Nanobody variants against a putative MarR family regulator

The target was a putative MarR family transcriptional regulator from Actinomycetes. The site was a largely nonpolar helical surface with an adjoining loop and several charged residues.

Target sequence: MEPDLRLDSQVCFALYSAARAAQSAYRPLLAELDLTYPQWLVLLALWEEDGLTVGALGERLHLDSGTLSPLLRRMETRGVLTRQRAETDARTVTLHLTPEGRDLRGRAGDVQRCLVPLVDLDADEAATLRDLAHRLVASTERRTLTGRNGESE

Starting nanobody: EVQLVESGGGLVQPGGSLRLSCAASGFTDNILGMSWVRQAPGKGLEWIGRIGFLGHTKYNPSLKSLVTISRDNSKNTLYLQMNSLRAEDTATYYCATLTLTSGFRFREYWGQGTTVTVSS

Modelled complex:
């Protein structure tokens, strides 16, 4: 099959463009809450499960420590979460919502109501797109499972 | 057809108060924010403040104690309350909106302005 090098044919560029467009749409709404998009993702994760370790959060969000540490420091200064060392392992840091961080969840519905209609996809299309995106992420993680054929790498 | 129409301007004495209105019509897209901006004669634009989609207000710090922005969603109308008016508040006052349309495109709309003159 001949490679198709046209920009409009690139699946990865389509994903890049869609992610940037979505983040741009979030920006004015999240600014009202004094949040950035990555901070919003952290809150989404903690609203589901408070007390996550920094390591678990990083794995959940696909963010390395170099990105995550300054992000979390800013959120702690903002007053929406705190970092605590676990009593049983001082090298483990857990993340906990403050009352302010918990209260922001009440505004999450309003943000979604504003943005969901603008996606211009029906529910089935949106679910399909999400599932396909998750498959791409999972594919990159499979590389760690193929160590048996090391000579080909 | 999208329209923003400011009203409520006029002549007011120093120390007085005035409430400006901005009626929004014809918007089919979500209005992410509505702002007040003014321009004094011979000066540039000065941002006064805004109210966002979620209802949060932000103000120019130099004007914060003198102005209040509010919104009546049932009338789709933005208000600017100004108190303790001084001659330096003489300006044309504009309403502006930021909307977000399908495909995540931003549009900015401006009204024609309403003139406030603070004079004895």
């Amino acid at each position: 099959m001949e490679p198709d090098l046209r920009l409009d044919s690139q699946v990865c560029f389509a994903l890049y463009s869609a992610a940037r467009a979505a983040q741009s749409a979030y920006r004015p709404l999240l600014a009202e809450l004094d949040l950035t998009y990555p901070q919003w993702l952290v809150l989404l994760a903690l609203w589901e499960e408070d007390g996550l370790t920094v390591g678990a959060l990083g794995e959940r969000l696909h963010l390395d420590s170099g990105t995550l540490s300054p992000l979390l420091r800013r959120m702690e200064t903002r007053g929406v979460l705190t970092r605590q060392r676990a009593e049983t392992d001082a090298r483990t840091v857990t993340l906990h919502l403050t009352p302010e961080g918990r209260d922001l969840r009440g505004r999450a519905g309003d943000v979604q109501r504003c943005l969901v209609p603008l996606v211009d996809l029906d529910a089935d299309e949106a679910a399909t797109l999400r599932d396909l995106a998750h498959r791409l992420v999972a594919s990159t993680e499979r590389r760690t499972l193929t160590g048996r054929n090391g000579e080909s790498e | 057809e999208v329209q923003l129409v400011e009203s409520g301007g006029g002549l007011v004495q120093p120390g007085g108060s005035l409430r400006l209105s901005c009626a929004a019509s014809g918007f089919t897209d979500n209005i992410l924010g509505m702002s007040w901006v003014r321009q004094a004669p011979g000066k540039g634009l000065e941002w006064i403040g805004r109210i966002g989609f979620l209802g949060h207000t932000k103000y120019n710090p130099s004007l914060k104690s003198l102005v209040t922005i509010s919104r009546d969603n049932s009338k789709n109308t933005l208000y600017l309350q100004m108190n303790s008016l001084r001659a330096e508040d003489t300006a044309t006052y504009y309403c502006a909106t930021l909307t977000l349309t399908s495909g995540f495109r931003f549009r900015e709309y401006w009204g024609q302005g309403t003139t406030v003159t603070v004079s004895s």

Numbering runs sequentially along each chain, not by an antibody scheme. Mutated residues were always the binder's, and the residues they touched were the target's. All structures and outcomes were computed predictions, untested by experiment. Each trial was built on the best design so far and compared with it.

The first trial put aspartate in place of Gly52 in CDR2 and methionine in place of Phe104 in CDR3. The glycine had grazed Glu32, while the ring lay against Ala21, Ala22, Ala25, Leu118 and Val119. Predicted affinity was lower, and both mutations were dropped. The variant could not be placed reliably, and neither mutation could be blamed alone.

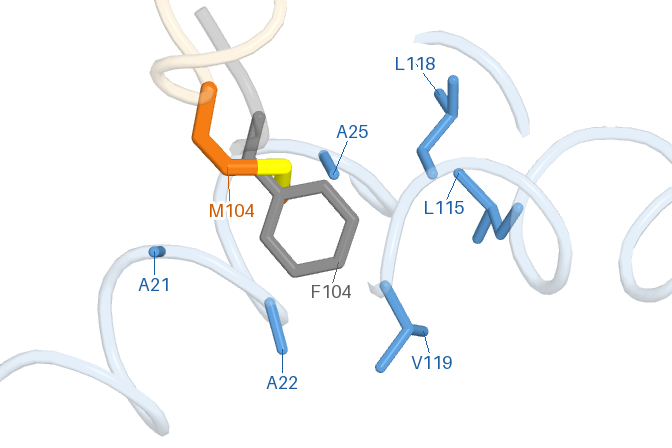
Methionine (orange) in place of Phe104 (gray), overlaid on the earlier pose, with target residues including Ala22, Ala25 and Leu118 (blue). In every panel, a dashed line is a polar contact in that particular model; the description keeps to bonds found in a majority of the models.

Next came threonine in place of Phe106, a CDR3 residue resting on Ser24 and Pro28. The modelled interaction got weaker, so phenylalanine stayed. No dependable binding arrangement emerged, but threonine was probably too small to cover that patch.

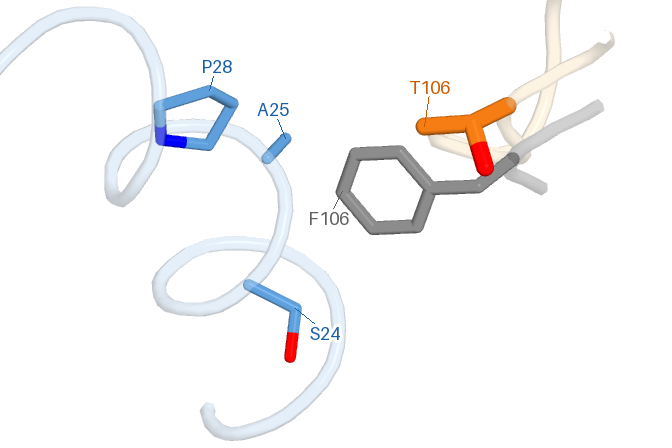
Threonine in place of Phe106, near target Ser24, Ala25 and Pro28.

The third trial put isoleucine in place of Leu100, which touched Ala25 and Leu118 from CDR3. Predicted affinity was much higher, and the mutation was carried forward. Isoleucine touched the same residues, while the binder's Phe104 lost contact with Ala21. These contacts did not explain the gain, though isoleucine's shape may have fitted better.

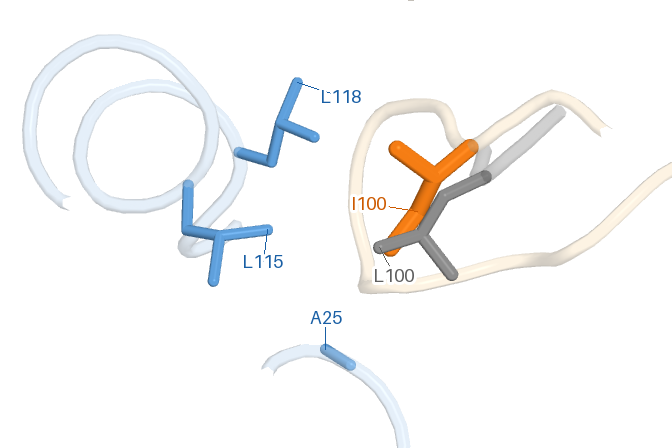
Isoleucine in place of Leu100, with target Ala25, Leu115 and Leu118.

Histidine was then tried in place of Phe106, whose ring now met Ser24, Ala25 and Pro28. It came out behind in the prediction and was set aside. Histidine only brushed Ser24 and Ala25, suggesting, as threonine had, that this patch preferred a large nonpolar group.

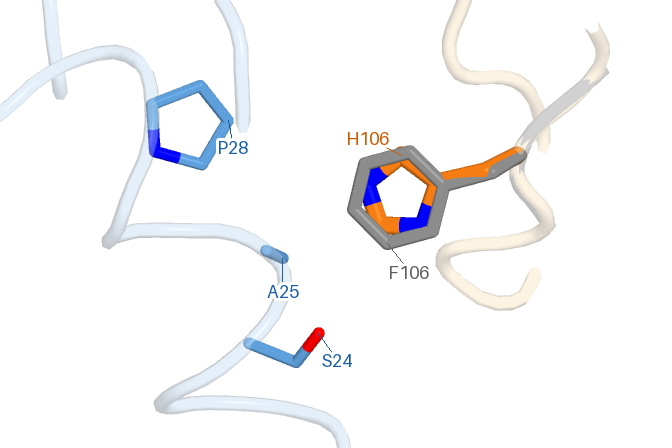
Histidine in place of Phe106, beside target Ser24, Ala25 and Pro28.

In CDR1, aspartate went in place of Asn30, which lay against Cys114 and hydrogen-bonded to its backbone. This was predicted to impair binding severely and was not kept. Aspartate still touched Cys114 but lost the bond, and the binder's Phe104 regained Ala21. A negative charge against a mostly nonpolar surface was probably costly.

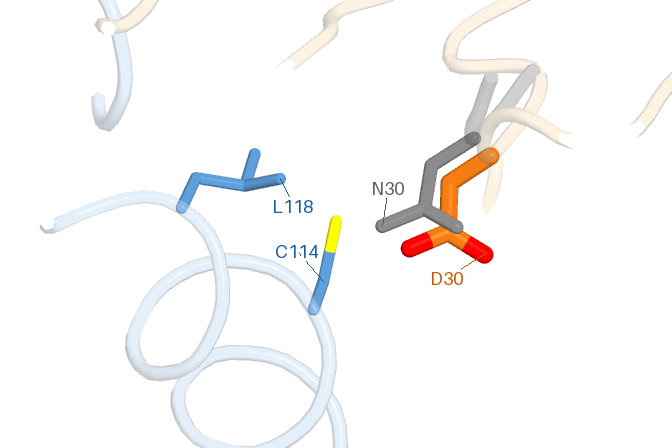
Aspartate in place of Asn30, with target Cys114 and Leu118.

The sixth trial put threonine in place of Leu54 in CDR2. Leucine had contacted Glu32, Leu33 and Asp110, with a backbone hydrogen bond to Glu32. The modelled interaction got much weaker, and leucine remained. The variant's placement was uncertain, but a shorter, more polar side chain may have left this spot underfilled.

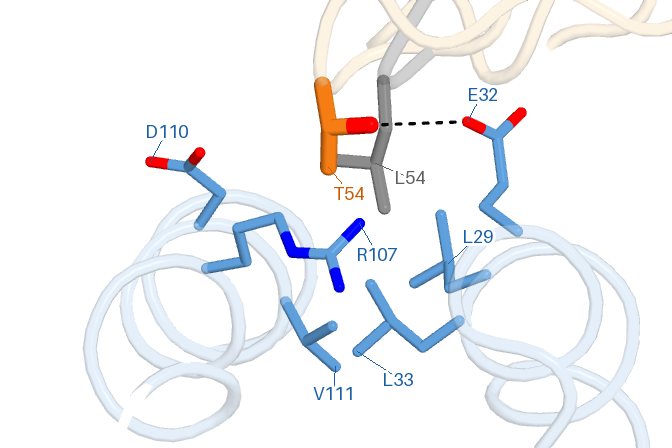
Threonine in place of Leu54, among target residues including Glu32, Leu33 and Asp110.

Then came histidine in place of Gly103, a CDR3 residue hydrogen-bonded to Leu118, backbone to backbone. The variant fell far behind in the prediction and was discarded. Histidine touched Asp120, but the bond was gone, perhaps because a side chain kept the backbones apart.

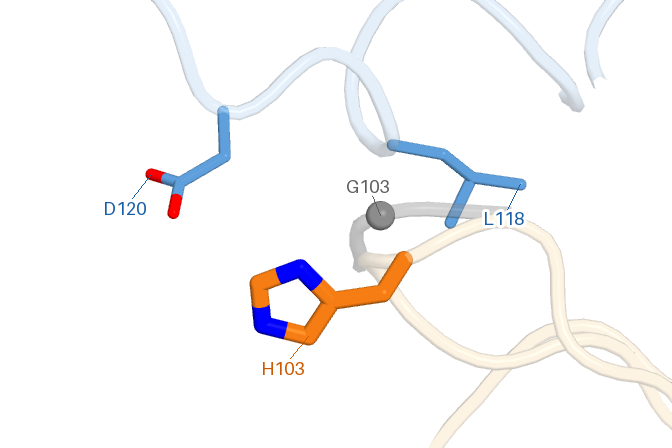
Histidine in place of Gly103, near target Leu118 and Asp120.

Next door, tyrosine went in place of Phe104, which at this point contacted Ala22, Ala25, Leu115, Leu118 and Val119. Predicted affinity was essentially unchanged, so phenylalanine was retained. Tyrosine kept those partners except Val119, and the binder's Ile100 picked up Leu115. The shared aromatic ring probably did most of the work.

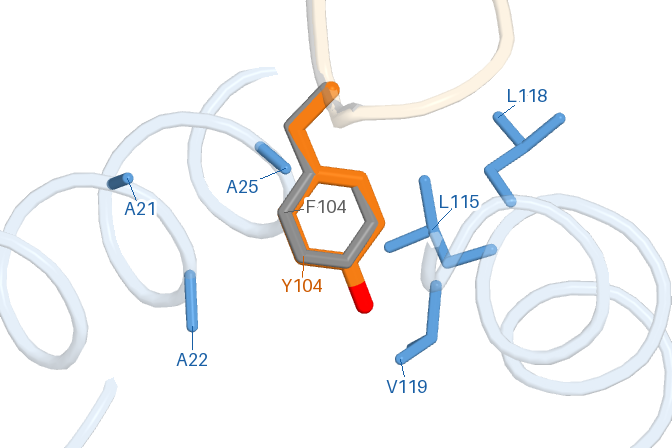
Tyrosine in place of Phe104, with target residues including Ala22, Leu115 and Val119.

The ninth trial put proline in place of Leu54, the residue bonded through its backbone to Glu32 and also touching Leu33 and Asp110. Predicted affinity was much lower, and leucine again stayed. No trustworthy complex emerged. Like threonine, proline lacks leucine's reach, and its missing backbone NH may have added to the cost.

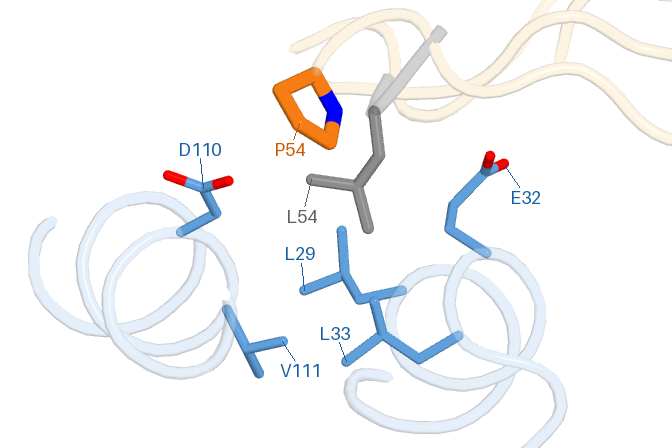
Proline in place of Leu54, near target residues including Glu32, Leu33 and Asp110.

Threonine was next tried in place of Ile100, which sat against Ala25 and Leu118. The modelled interaction weakened sharply, and the mutation was dropped. The new contacts could not be established. Since threonine branches as isoleucine does, the likely problem was its smaller size and polar hydroxyl.

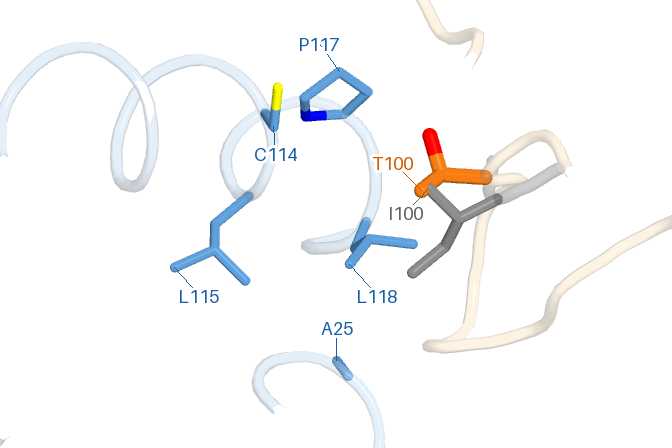
Threonine in place of Ile100, with target residues including Ala25 and Leu118.

The eleventh trial combined proline in place of Asn30 with arginine in place of Ser102 in CDR3. Asparagine had bonded to the Cys114 backbone, while serine only skimmed Leu118 and Asp120. The pair was predicted to improve binding, and both were carried forward. Proline made no such bond but lay against Cys114 and Leu118. Arginine rested on Leu118 and Asp120, forming a salt bridge with the latter. Nonpolar contact or charge pairing could have helped, but neither mutation was tested alone.

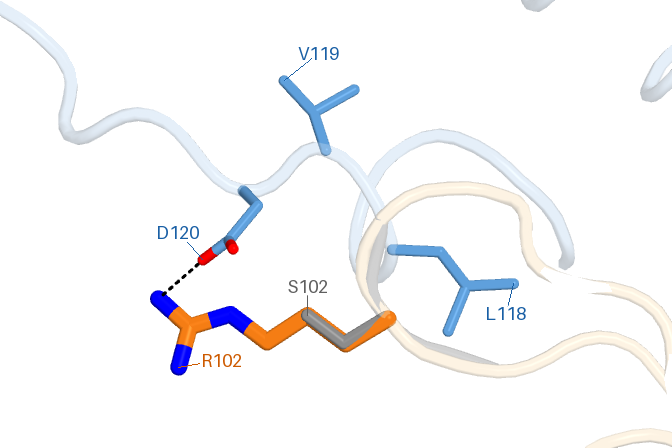
Arginine in place of Ser102, beside target Leu118, Val119 and Asp120.

Another pair followed, isoleucine in place of Pro30 and alanine in place of Gly52. Proline had touched Cys114 and Leu118, and glycine had scarcely reached Glu32. The variant came out far behind in the prediction, and neither mutation was kept. Isoleucine held proline's partners, and alanine pressed on Glu32. Elsewhere in the binder, His56 gained a hydrogen bond to Glu32, Phe104 reached Ala21, and Arg102 stopped resting on Asp120. The contacts did not clearly explain so large a loss.

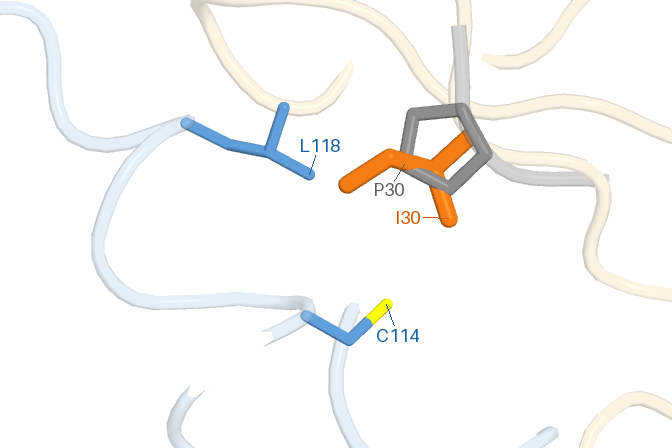
Isoleucine in place of Pro30, with target Cys114 and Leu118.

Arginine then went in place of Ile100, the neighbor of target Ala25 and Leu118. Predicted affinity was far lower, so isoleucine stayed. The binder had no convincing placement, and a long, charged side chain probably suited this nonpolar spot poorly.

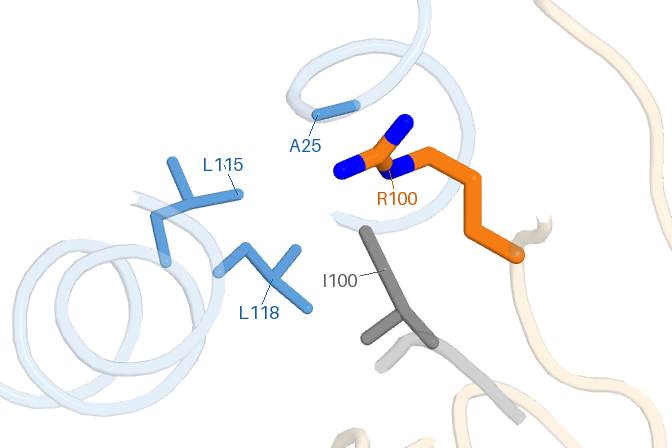
Arginine in place of Ile100, near target Ala25, Leu115 and Leu118.

The fourteenth trial put glutamate in place of Gly103, the backbone partner of target Leu118. This was predicted to impair binding, and glycine remained. Glutamate made no lasting contact, although the binder's Phe104 gained Ala21. As with histidine, the backbone bond vanished, suggesting that it depended on glycine's small size or flexibility.

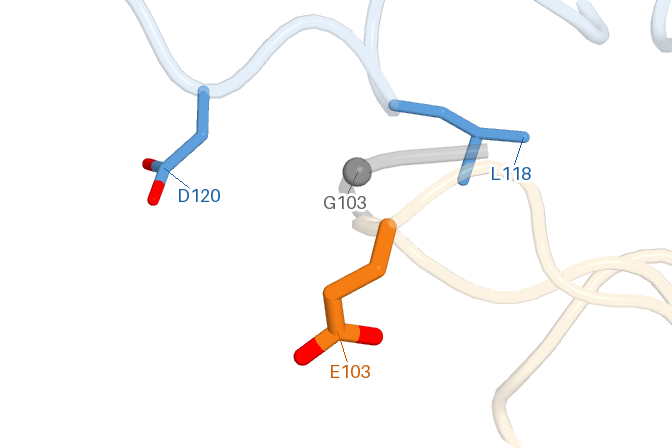
Glutamate in place of Gly103, with target Leu118 and Asp120.

Back in CDR1, tyrosine went in place of Gly33, which had no consistent contact with the target. The modelled interaction got stronger, and this became the best design so far. Tyrosine lay against Pro28 and hydrogen-bonded to its backbone. Aromatic rings often sit well on proline, and this one probably extended the interface.

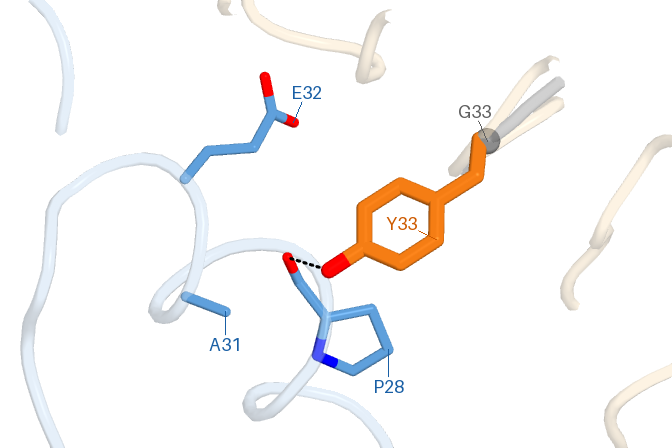
Tyrosine in place of Gly33, beside target Pro28, Ala31 and Glu32.

Arginine was then tried in place of Leu32, a CDR1 residue touching Pro28 and Leu29. Predicted affinity was much lower, and leucine was retained. The binding arrangement was unresolved, but putting a charge against these nonpolar residues was a plausible cause.

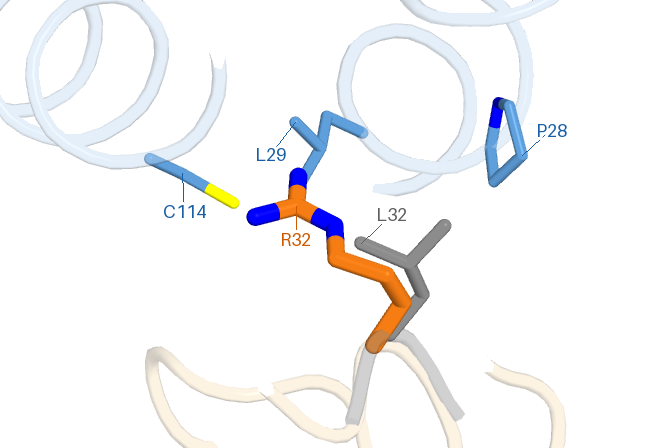
Arginine in place of Leu32, overlaid on the earlier pose, with target Pro28, Leu29 and Cys114.

The best design overall carried Pro30, Tyr33, Ile100 and Arg102. It came out far ahead of the start in the prediction, with moderate confidence in its modelled interface.

Final sequence: EVQLVESGGGLVQPGGSLRLSCAASGFTDPILYMSWVRQAPGKGLEWIGRIGFLGHTKYNPSLKSLVTISRDNSKNTLYLQMNSLRAEDTATYYCATLTITRGFRFREYWGQGTTVTVSS

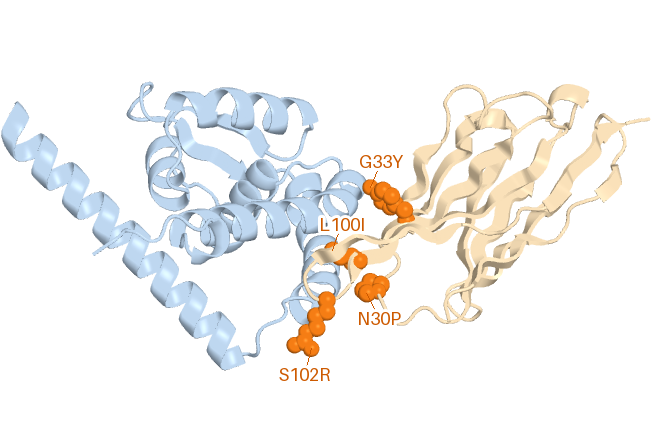
The final complex, with the target pale blue, the binder pale orange and side chains changed from the start as orange spheres.

For this target, the predictions favored nonpolar binder side chains over the helices: Leu32 on Pro28 and Leu29, Leu54 by Leu33, and Ile100 against Ala25 and Leu118. They supported phenylalanine or tyrosine at binder position 104, phenylalanine at 106, and tyrosine at 33 to reach target Pro28. The binder's Pro30 and Arg102 were favored as a pair, with the arginine meeting target Asp120. Backbone hydrogen bonds tied binder residues 53 to 56 to target Glu32, and Gly103 to target Leu118. In the binder, the predictions argued against aspartate at 30, arginine at 32 or 100, smaller polar residues at 54, 100 or 106, proline at 54, and giving up glycine at 103.